# Reshaping an antibody interface against a peptidase A2 domain

A methionine on a target loop, flexible and hydrophobic, stood out at this binding site, alongside a glycine-rich loop and strands bearing tyrosine, valine and proline. The target was a peptidase A2 domain-containing protein from Bacillales, and the binder was an antibody Fv.

Target sequence: MDIHYDGNLLTVELTVQYRSQSMKISDVIVDTGSSHTVFSPDVLEKIGVTYENGDPVYEAYGIGGTVPFYTKILDEIIIDSLRLERVEVDVGMLPKSHQGLLGLDILQANGFVVDLDKLELRLPESIS

Starting binder: VH: QVQLVQSGAEVKKPGSSVKVSCKASGYSFKDDSIHWVRQAPGQGLEWMGEIHPLIGLTDYNQRFKGRVTITADESTSTAYMELSSLRSEDTAVYYCARVPVLEESIGQIWGQGTLVTVSS VL: DIVMTQTPLSLSVTPGQPASISCRSSQSLVSDEGDNMLHWYLQKPGQSPQLLIYEASNLESGVPDRFSGSGSGTDFTLKISRVEAEDVGVYYCMQVFTPPKTFGQGTKLEIK

In silico complex, binder last:
Amino acid sequence: MDIHYDGNLLTVELTVQYRSQSMKISDVIVDTGSSHTVFSPDVLEKIGVTYENGDPVYEAYGIGGTVPFYTKILDEIIIDSLRLERVEVDVGMLPKSHQGLLGLDILQANGFVVDLDKLELRLPESIS
Amino acid sequence: QVQLVQSGAEVKKPGSSVKVSCKASGYSFKDDSIHWVRQAPGQGLEWMGEIHPLIGLTDYNQRFKGRVTITADESTSTAYMELSSLRSEDTAVYYCARVPVLEESIGQIWGQGTLVTVSS
Amino acid sequence: DIVMTQTPLSLSVTPGQPASISCRSSQSLVSDEGDNMLHWYLQKPGQSPQLLIYEASNLESGVPDRFSGSGSGTDFTLKISRVEAEDVGVYYCMQVFTPPKTFGQGTKLEIK
């Protein structure tokens, strides 16, 4: 899939599904410096993702104090040709109205290649 | 003008509840945390809890053992703090405060305070 | 709960002289990112608290530069280089490292 580069950040578009609803999320940062995949609450609310009692909660440190985020299991994430089922993601506020961060929990775990020459995010070819 | 305007003073009997409102104007409510802090007469400051309206999360000081409930209505940009099973030691000025979450957010802003008096 | 201890609890200062207020926490307030999660507030008589210093050493917008904060870990200091009449009130440190967020007892500043 194509990576969009604005001179500062690398972004992609992906599809998420929760229960009976799905949507495309644009402006998802390809972030090899993050161990977690995170989506903005604004974005996921559109497909019915909200905090529910019992969801795990974590706190990070932001300007002036702690910033909470919660963990949700999405039914699917579709990235290019890859369909991931029952995917654990974090939900929390992102700077500059970015819609998501695609972290190493997905990138490394599935062997994605970030090709900065071609500006592509792709799966490695299978050799059988 | 970014402001937090709180509801007026209240006199309550022991065992009742009070709900204090905190209305924000002049900015987007979703980008902040809203904290509640109280101050008994002649005493210091006590953090009661916070809400993050965009995320929908609350965090409470367990000292209140479920007597405090913090909510927000994004459509009216109003946060609420309800304290139940009131006691005389709950007599205090109750403040709400907007605390920025992101660097592009406006700085901290405090409401004017709401005196709640609990007497028999 | 993290206990915040301020010293002194009261001080009286001649206008134009410096003032120093100490705050000690019962455990380290250093975040995983290396930030000191401590704020300083001033509550002037009859007013709501106002933020002076965030994360130990950063001056809030609109606060005079005669205020400064320093320290790390468990020991923190607020300094006023030249006290003015408008500086009267009660100063609080507050830890924002872990819930419940807690304040020091306050330091009352008066003018001699």

All structures and binding effects described here were computed, not measured. Residues are numbered sequentially along each chain, with binder residues labelled heavy or light. Each round mutated the best design so far, called the reference.

## Round 1: heavy p.Leu102Phe

Heavy Leu102, in CDR-H3, lay against target Met93, Leu94 and Pro95. All told, the p.Leu102Phe variant was predicted to bind more strongly, and it became the reference.

Phenylalanine touched the same three residues, its broad ring probably covering this hydrophobic patch more fully. Heavy Val101 also gained a backbone hydrogen bond with target Ile63, and light Val96 reached target Gly64.

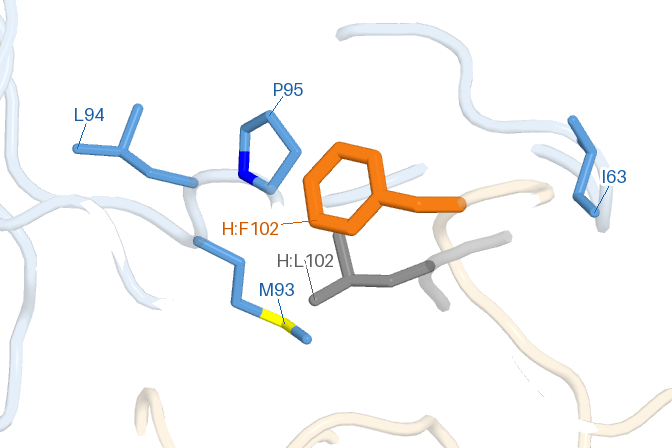
Heavy p.Leu102Phe, with the old side chain gray, the new one orange, and target Ile63, Met93, Leu94 and Pro95 blue. Each close-up shows one of several predicted models, with close polar atoms joined by dashes; the description keeps to bonds found in a majority of the models.

## Round 2: heavy p.Leu57Asn

Heavy Leu57, in CDR-H2, contacted target Tyr51, Val57 and Pro68. Carrying p.Leu57Asn, the binder was expected to attach less firmly, so leucine stayed.

Asparagine only grazed Pro68. A polar amide likely suited this nonpolar surface poorly, and a new salt bridge between heavy Lys30 and target Glu45 apparently did not compensate.

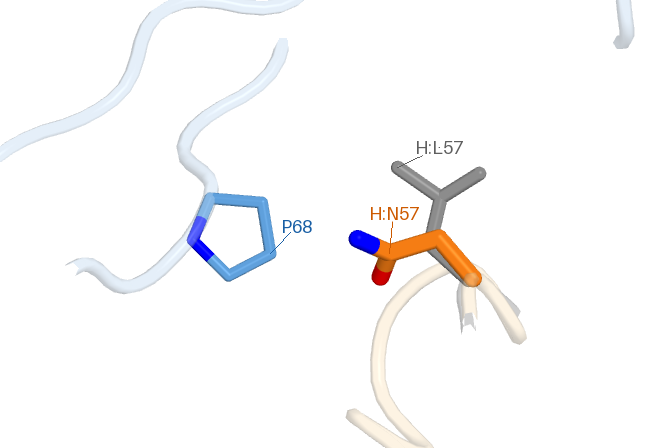
Heavy p.Leu57Asn beside target Pro68, with the old binder superimposed on the new pose.

## Round 3: heavy p.Lys30Asn

Heavy Lys30, in CDR-H1, just brushed target Asp42. Following p.Lys30Asn, predicted affinity held at about the level of the reference, which was retained.

Asparagine made only glancing contact with target Met93, suggesting that neither side chain contributed much from this peripheral position.

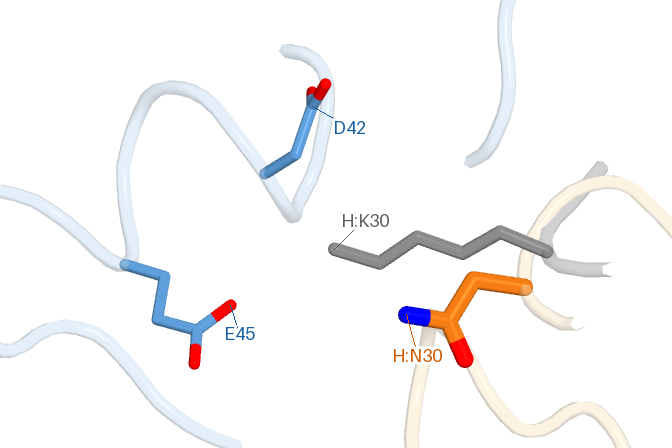
Heavy p.Lys30Asn with target Asp42 and Glu45.

## Round 4: light p.Lys101Asn

Light Lys101, in CDR-L3, lightly touched target Gly64, Gly65 and Thr66. The binder bearing p.Lys101Asn fell far short of the reference in predicted binding and was discarded.

No reliable pose emerged. Lysine's reach or charge may have mattered near this loop, but its faint contacts did not explain so large a loss.

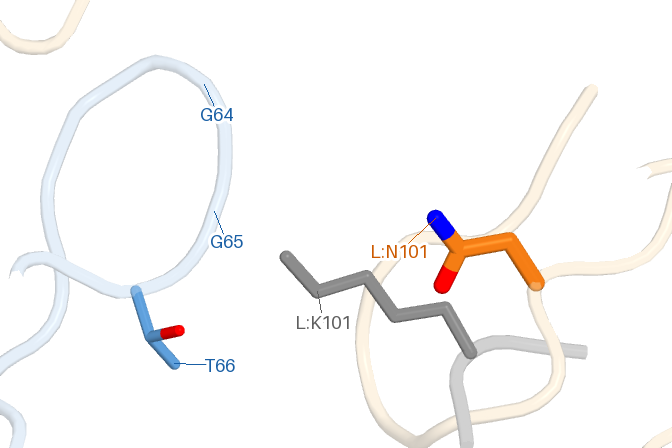
Light p.Lys101Asn with target Gly64, Gly65 and Thr66.

## Round 5: heavy p.Leu54Ile / light p.Glu55Asp

Heavy Leu54, in CDR-H2, met target Pro41, Asp42 and Met93, while light Glu55, in CDR-L2, rested against target Ile63. Overall, the double variant was modelled as binding more weakly, and neither mutation was kept.

Isoleucine retained Pro41 and Met93 but lost Asp42, and neighboring heavy Ile55 traded target Pro68 for Pro41. Aspartate, one carbon shorter than glutamate, lost Ile63 and scarcely reached target Gly64. Either mutation could have been responsible.

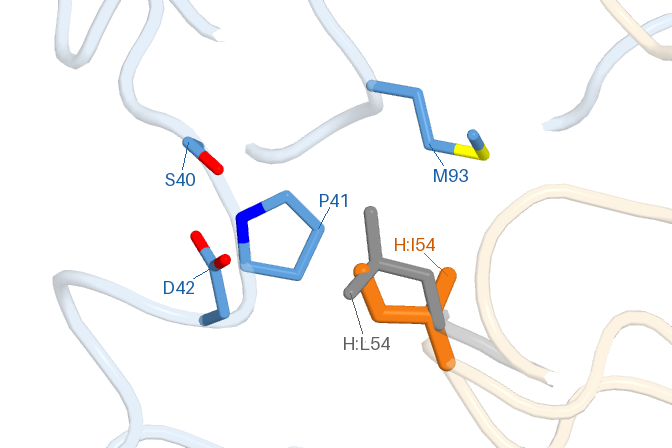
Heavy p.Leu54Ile with target Ser40, Pro41, Asp42 and Met93.

## Round 6: light p.Val96Gln

Light Val96, in CDR-L3, sat against target Gly64 and Gly65. With p.Val96Gln, the binder was predicted to attach far less firmly, and valine remained.

The complex could not be modelled with confidence. Glycines let a partner approach the backbone closely, so the longer, polar glutamine may have lacked room.

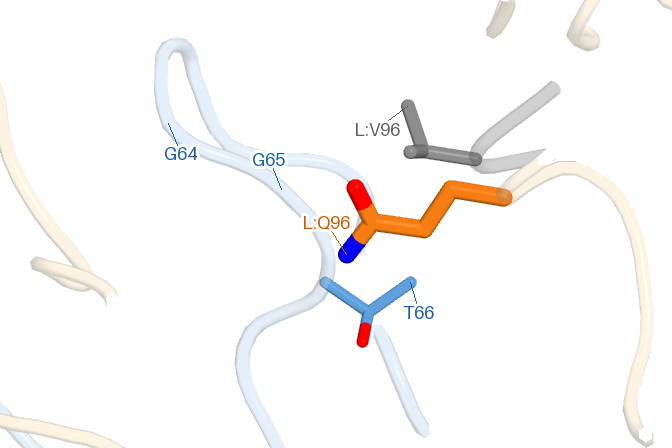
Light p.Val96Gln with target Gly64, Gly65 and Thr66.

## Round 7: heavy p.His52Phe

Heavy His52, in CDR-H2, leaned on target Pro68. Following p.His52Phe, computed affinity increased over the reference, and the mutation was carried forward.

Phenylalanine kept Pro68 and added target Val67 and Met93, although heavy Leu57 lost target Val57. Replacing a polar ring with a larger, nonpolar one plausibly helped bridge the hydrophobic strand and the methionine.

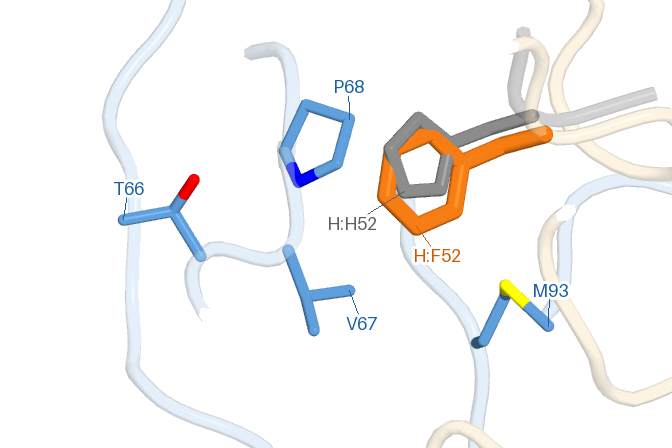
Heavy p.His52Phe with target Thr66, Val67, Pro68 and Met93.

## Round 8: heavy p.Leu54Phe

In the new reference, heavy Leu54 touched target Pro41 and Asp42. The binder bearing p.Leu54Phe underperformed the reference in predicted binding and was set aside.

The ring reached target Pro41, Pro68, Tyr70, Gly92 and Met93. However, heavy Leu57 lost target Tyr51, heavy Val99 lost target Gly64, and heavy Asp31 approached the like-charged target Asp42. Accommodating the ring may have cost more than its extra contacts returned.

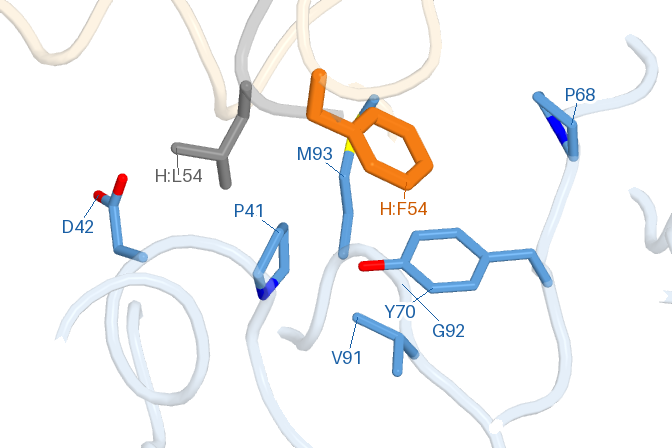
Heavy p.Leu54Phe among target residues including Pro41, Asp42, Pro68, Tyr70 and Met93.

## Round 9: light p.Glu33Ile

Light Glu33, in CDR-L1, skimmed target Tyr61. On balance, the p.Glu33Ile variant was predicted to bind much as before, and the reference stood.

Isoleucine found no consistent target contact, so its hydrophobic surface probably had nothing to bury against.

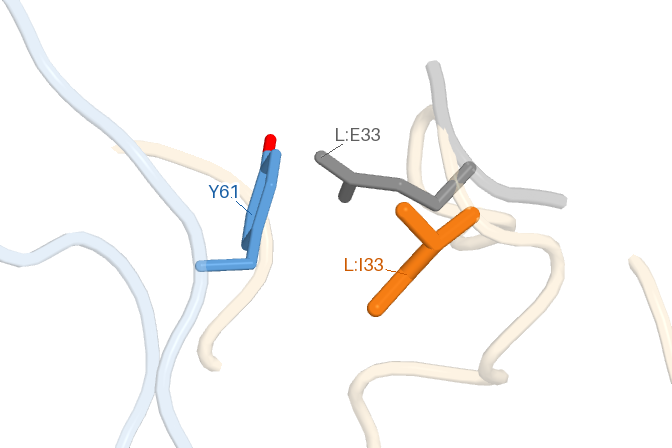
Light p.Glu33Ile with target Tyr61.

## Round 10: heavy p.Leu54Phe / heavy p.Leu57Ile

Within CDR-H2, heavy Leu54 contacted target Pro41 and Asp42, and heavy Leu57 contacted target Tyr51 and Pro68. Carrying both mutations, the binder was expected to attach less firmly, so both leucines stayed.

Phenylalanine met target Pro41, Tyr70, Gly92 and Met93, while isoleucine touched only target Val57. As in round 8, heavy Asp31 neared target Asp42 and heavy Val99 lost target Gly64. The isoleucine apparently did not rescue the bulky ring, though its own effect was not isolated.

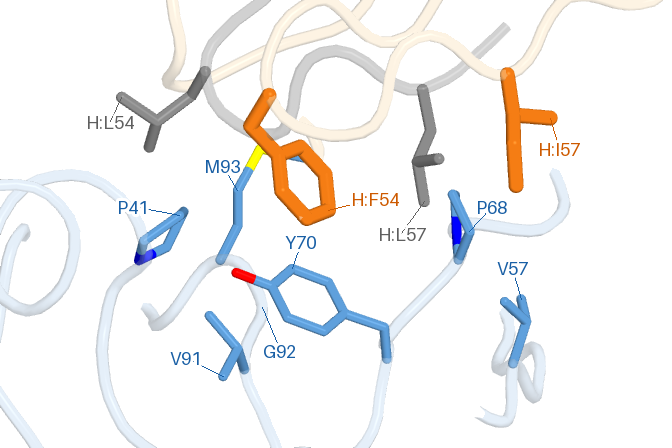
Heavy p.Leu54Phe/p.Leu57Ile among target residues including Pro41, Val57, Pro68, Tyr70 and Met93.

## Round 11: heavy p.Phe102Val

Heavy Phe102 covered target Met93, Leu94 and Pro95. After p.Phe102Val, modelled affinity decreased relative to the reference, and phenylalanine was retained.

Valine touched the same residues, but the backbone hydrogen bond between heavy Val101 and target Ile63 disappeared. Together with round 1, this suggested that the ring filled the patch and positioned CDR-H3 better than either smaller side chain.

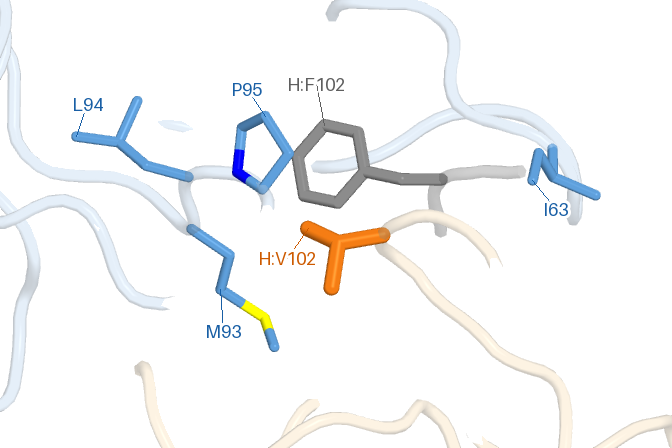
Heavy p.Phe102Val with target Ile63, Met93, Leu94 and Pro95.

## Round 12: heavy p.Leu54Ile / light p.Phe97Val

Heavy Leu54 adjoined target Pro41 and Asp42. Light Phe97, in CDR-L3, lay against target Tyr61 and hydrogen-bonded to it through its own backbone. The binder bearing both mutations was predicted to perform like the reference and was not adopted.

Isoleucine exchanged Asp42 for target Met93. Valine preserved both interactions with Tyr61, consistent with a backbone bond needing no aromatic ring. The result hinted that light p.Glu55Asp caused the loss in round 5, although the reference had changed and opposing effects could have cancelled here.

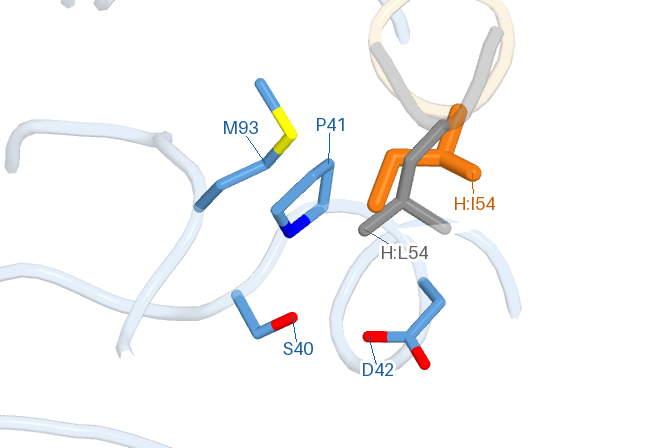
Heavy p.Leu54Ile beside target Ser40, Pro41, Asp42 and Met93.

## Round 13: heavy p.Val101Gly / light p.Lys101Phe

Heavy Val101, in CDR-H3, touched target Val67 and Met93 and shared a backbone hydrogen bond with target Ile63. Light Lys101 now hydrogen-bonded to the backbone of target Gly64. All told, the double variant was predicted to bind far more weakly and was dropped.

Its pose was too uncertain to assign contacts. Glycine removed a hydrophobic side chain and may have loosened the loop, while phenylalanine lacked lysine's hydrogen-bonding amine. Their contributions could not be separated.

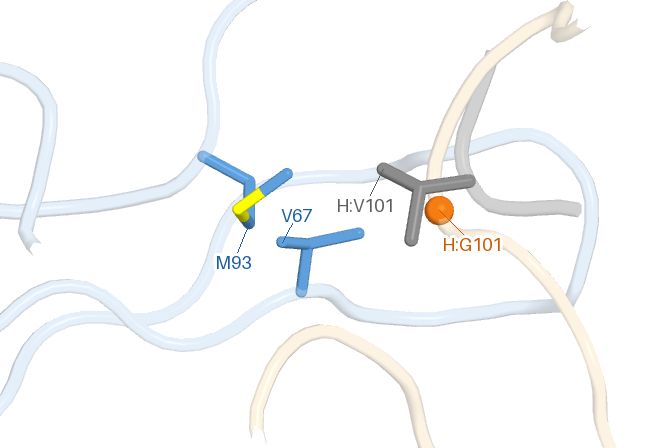
Heavy p.Val101Gly with target Val67 and Met93.

## Round 14: heavy p.Val101Ile / light p.Ser31Ile

Heavy Val101 engaged target Ile63, Val67 and Met93, while light Ser31, in CDR-L1, touched target Tyr61. Carrying both isoleucines, the binder was expected to attach more firmly, and it became the reference.

Both positions kept their partners, and light Lys101 gained a hydrogen bond to target Thr66. The larger nonpolar side chains may have filled existing contacts more snugly, but neither mutation was tested alone.

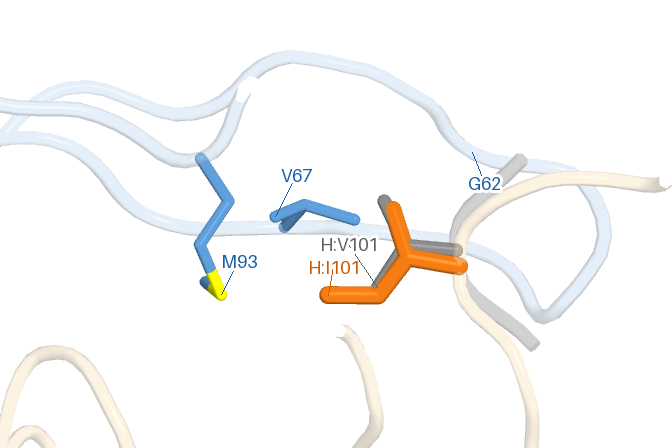
Heavy p.Val101Ile with target Gly62, Val67 and Met93.

## What this target wants from a binder

The best design combined heavy p.His52Phe/p.Val101Ile/p.Leu102Phe with light p.Ser31Ile. Its predicted binding was far better than the starting binder's, and its interface was modelled with confidence.

Final binder: VH: QVQLVQSGAEVKKPGSSVKVSCKASGYSFKDDSIHWVRQAPGQGLEWMGEIFPLIGLTDYNQRFKGRVTITADESTSTAYMELSSLRSEDTAVYYCARVPIFEESIGQIWGQGTLVTVSS VL: DIVMTQTPLSLSVTPGQPASISCRSSQSLVIDEGDNMLHWYLQKPGQSPQLLIYEASNLESGVPDRFSGSGSGTDFTLKISRVEAEDVGVYYCMQVFTPPKTFGQGTKLEIK

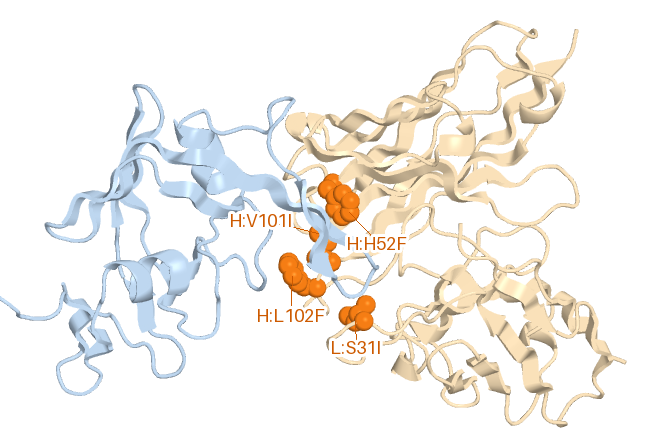
The final complex, with the target pale blue, the binder pale orange, and side chains that differ from the start as orange spheres.

The predictions favored hydrophobic coverage around target Met93: phenylalanine at heavy 52 toward target Val67 and Pro68, and at heavy 102 toward target Leu94 and Pro95. They also favored a branched aliphatic residue at heavy 101, backbone-bonded to target Ile63, and nothing tried improved on leucine at heavy 54 and 57.

Along the target's glycine-rich loop, the preferred designs kept compact valine at light 96 and lysine at light 101. Target Tyr61 was met by isoleucine at light 31 and by the backbone of light 97.

The predictions argued against a bulky ring at heavy 54, a smaller residue at heavy 102, polar amides at heavy 57 or light 96, and replacing light Lys101. The peripheral changes at heavy 30 and light 33 offered no predicted gain.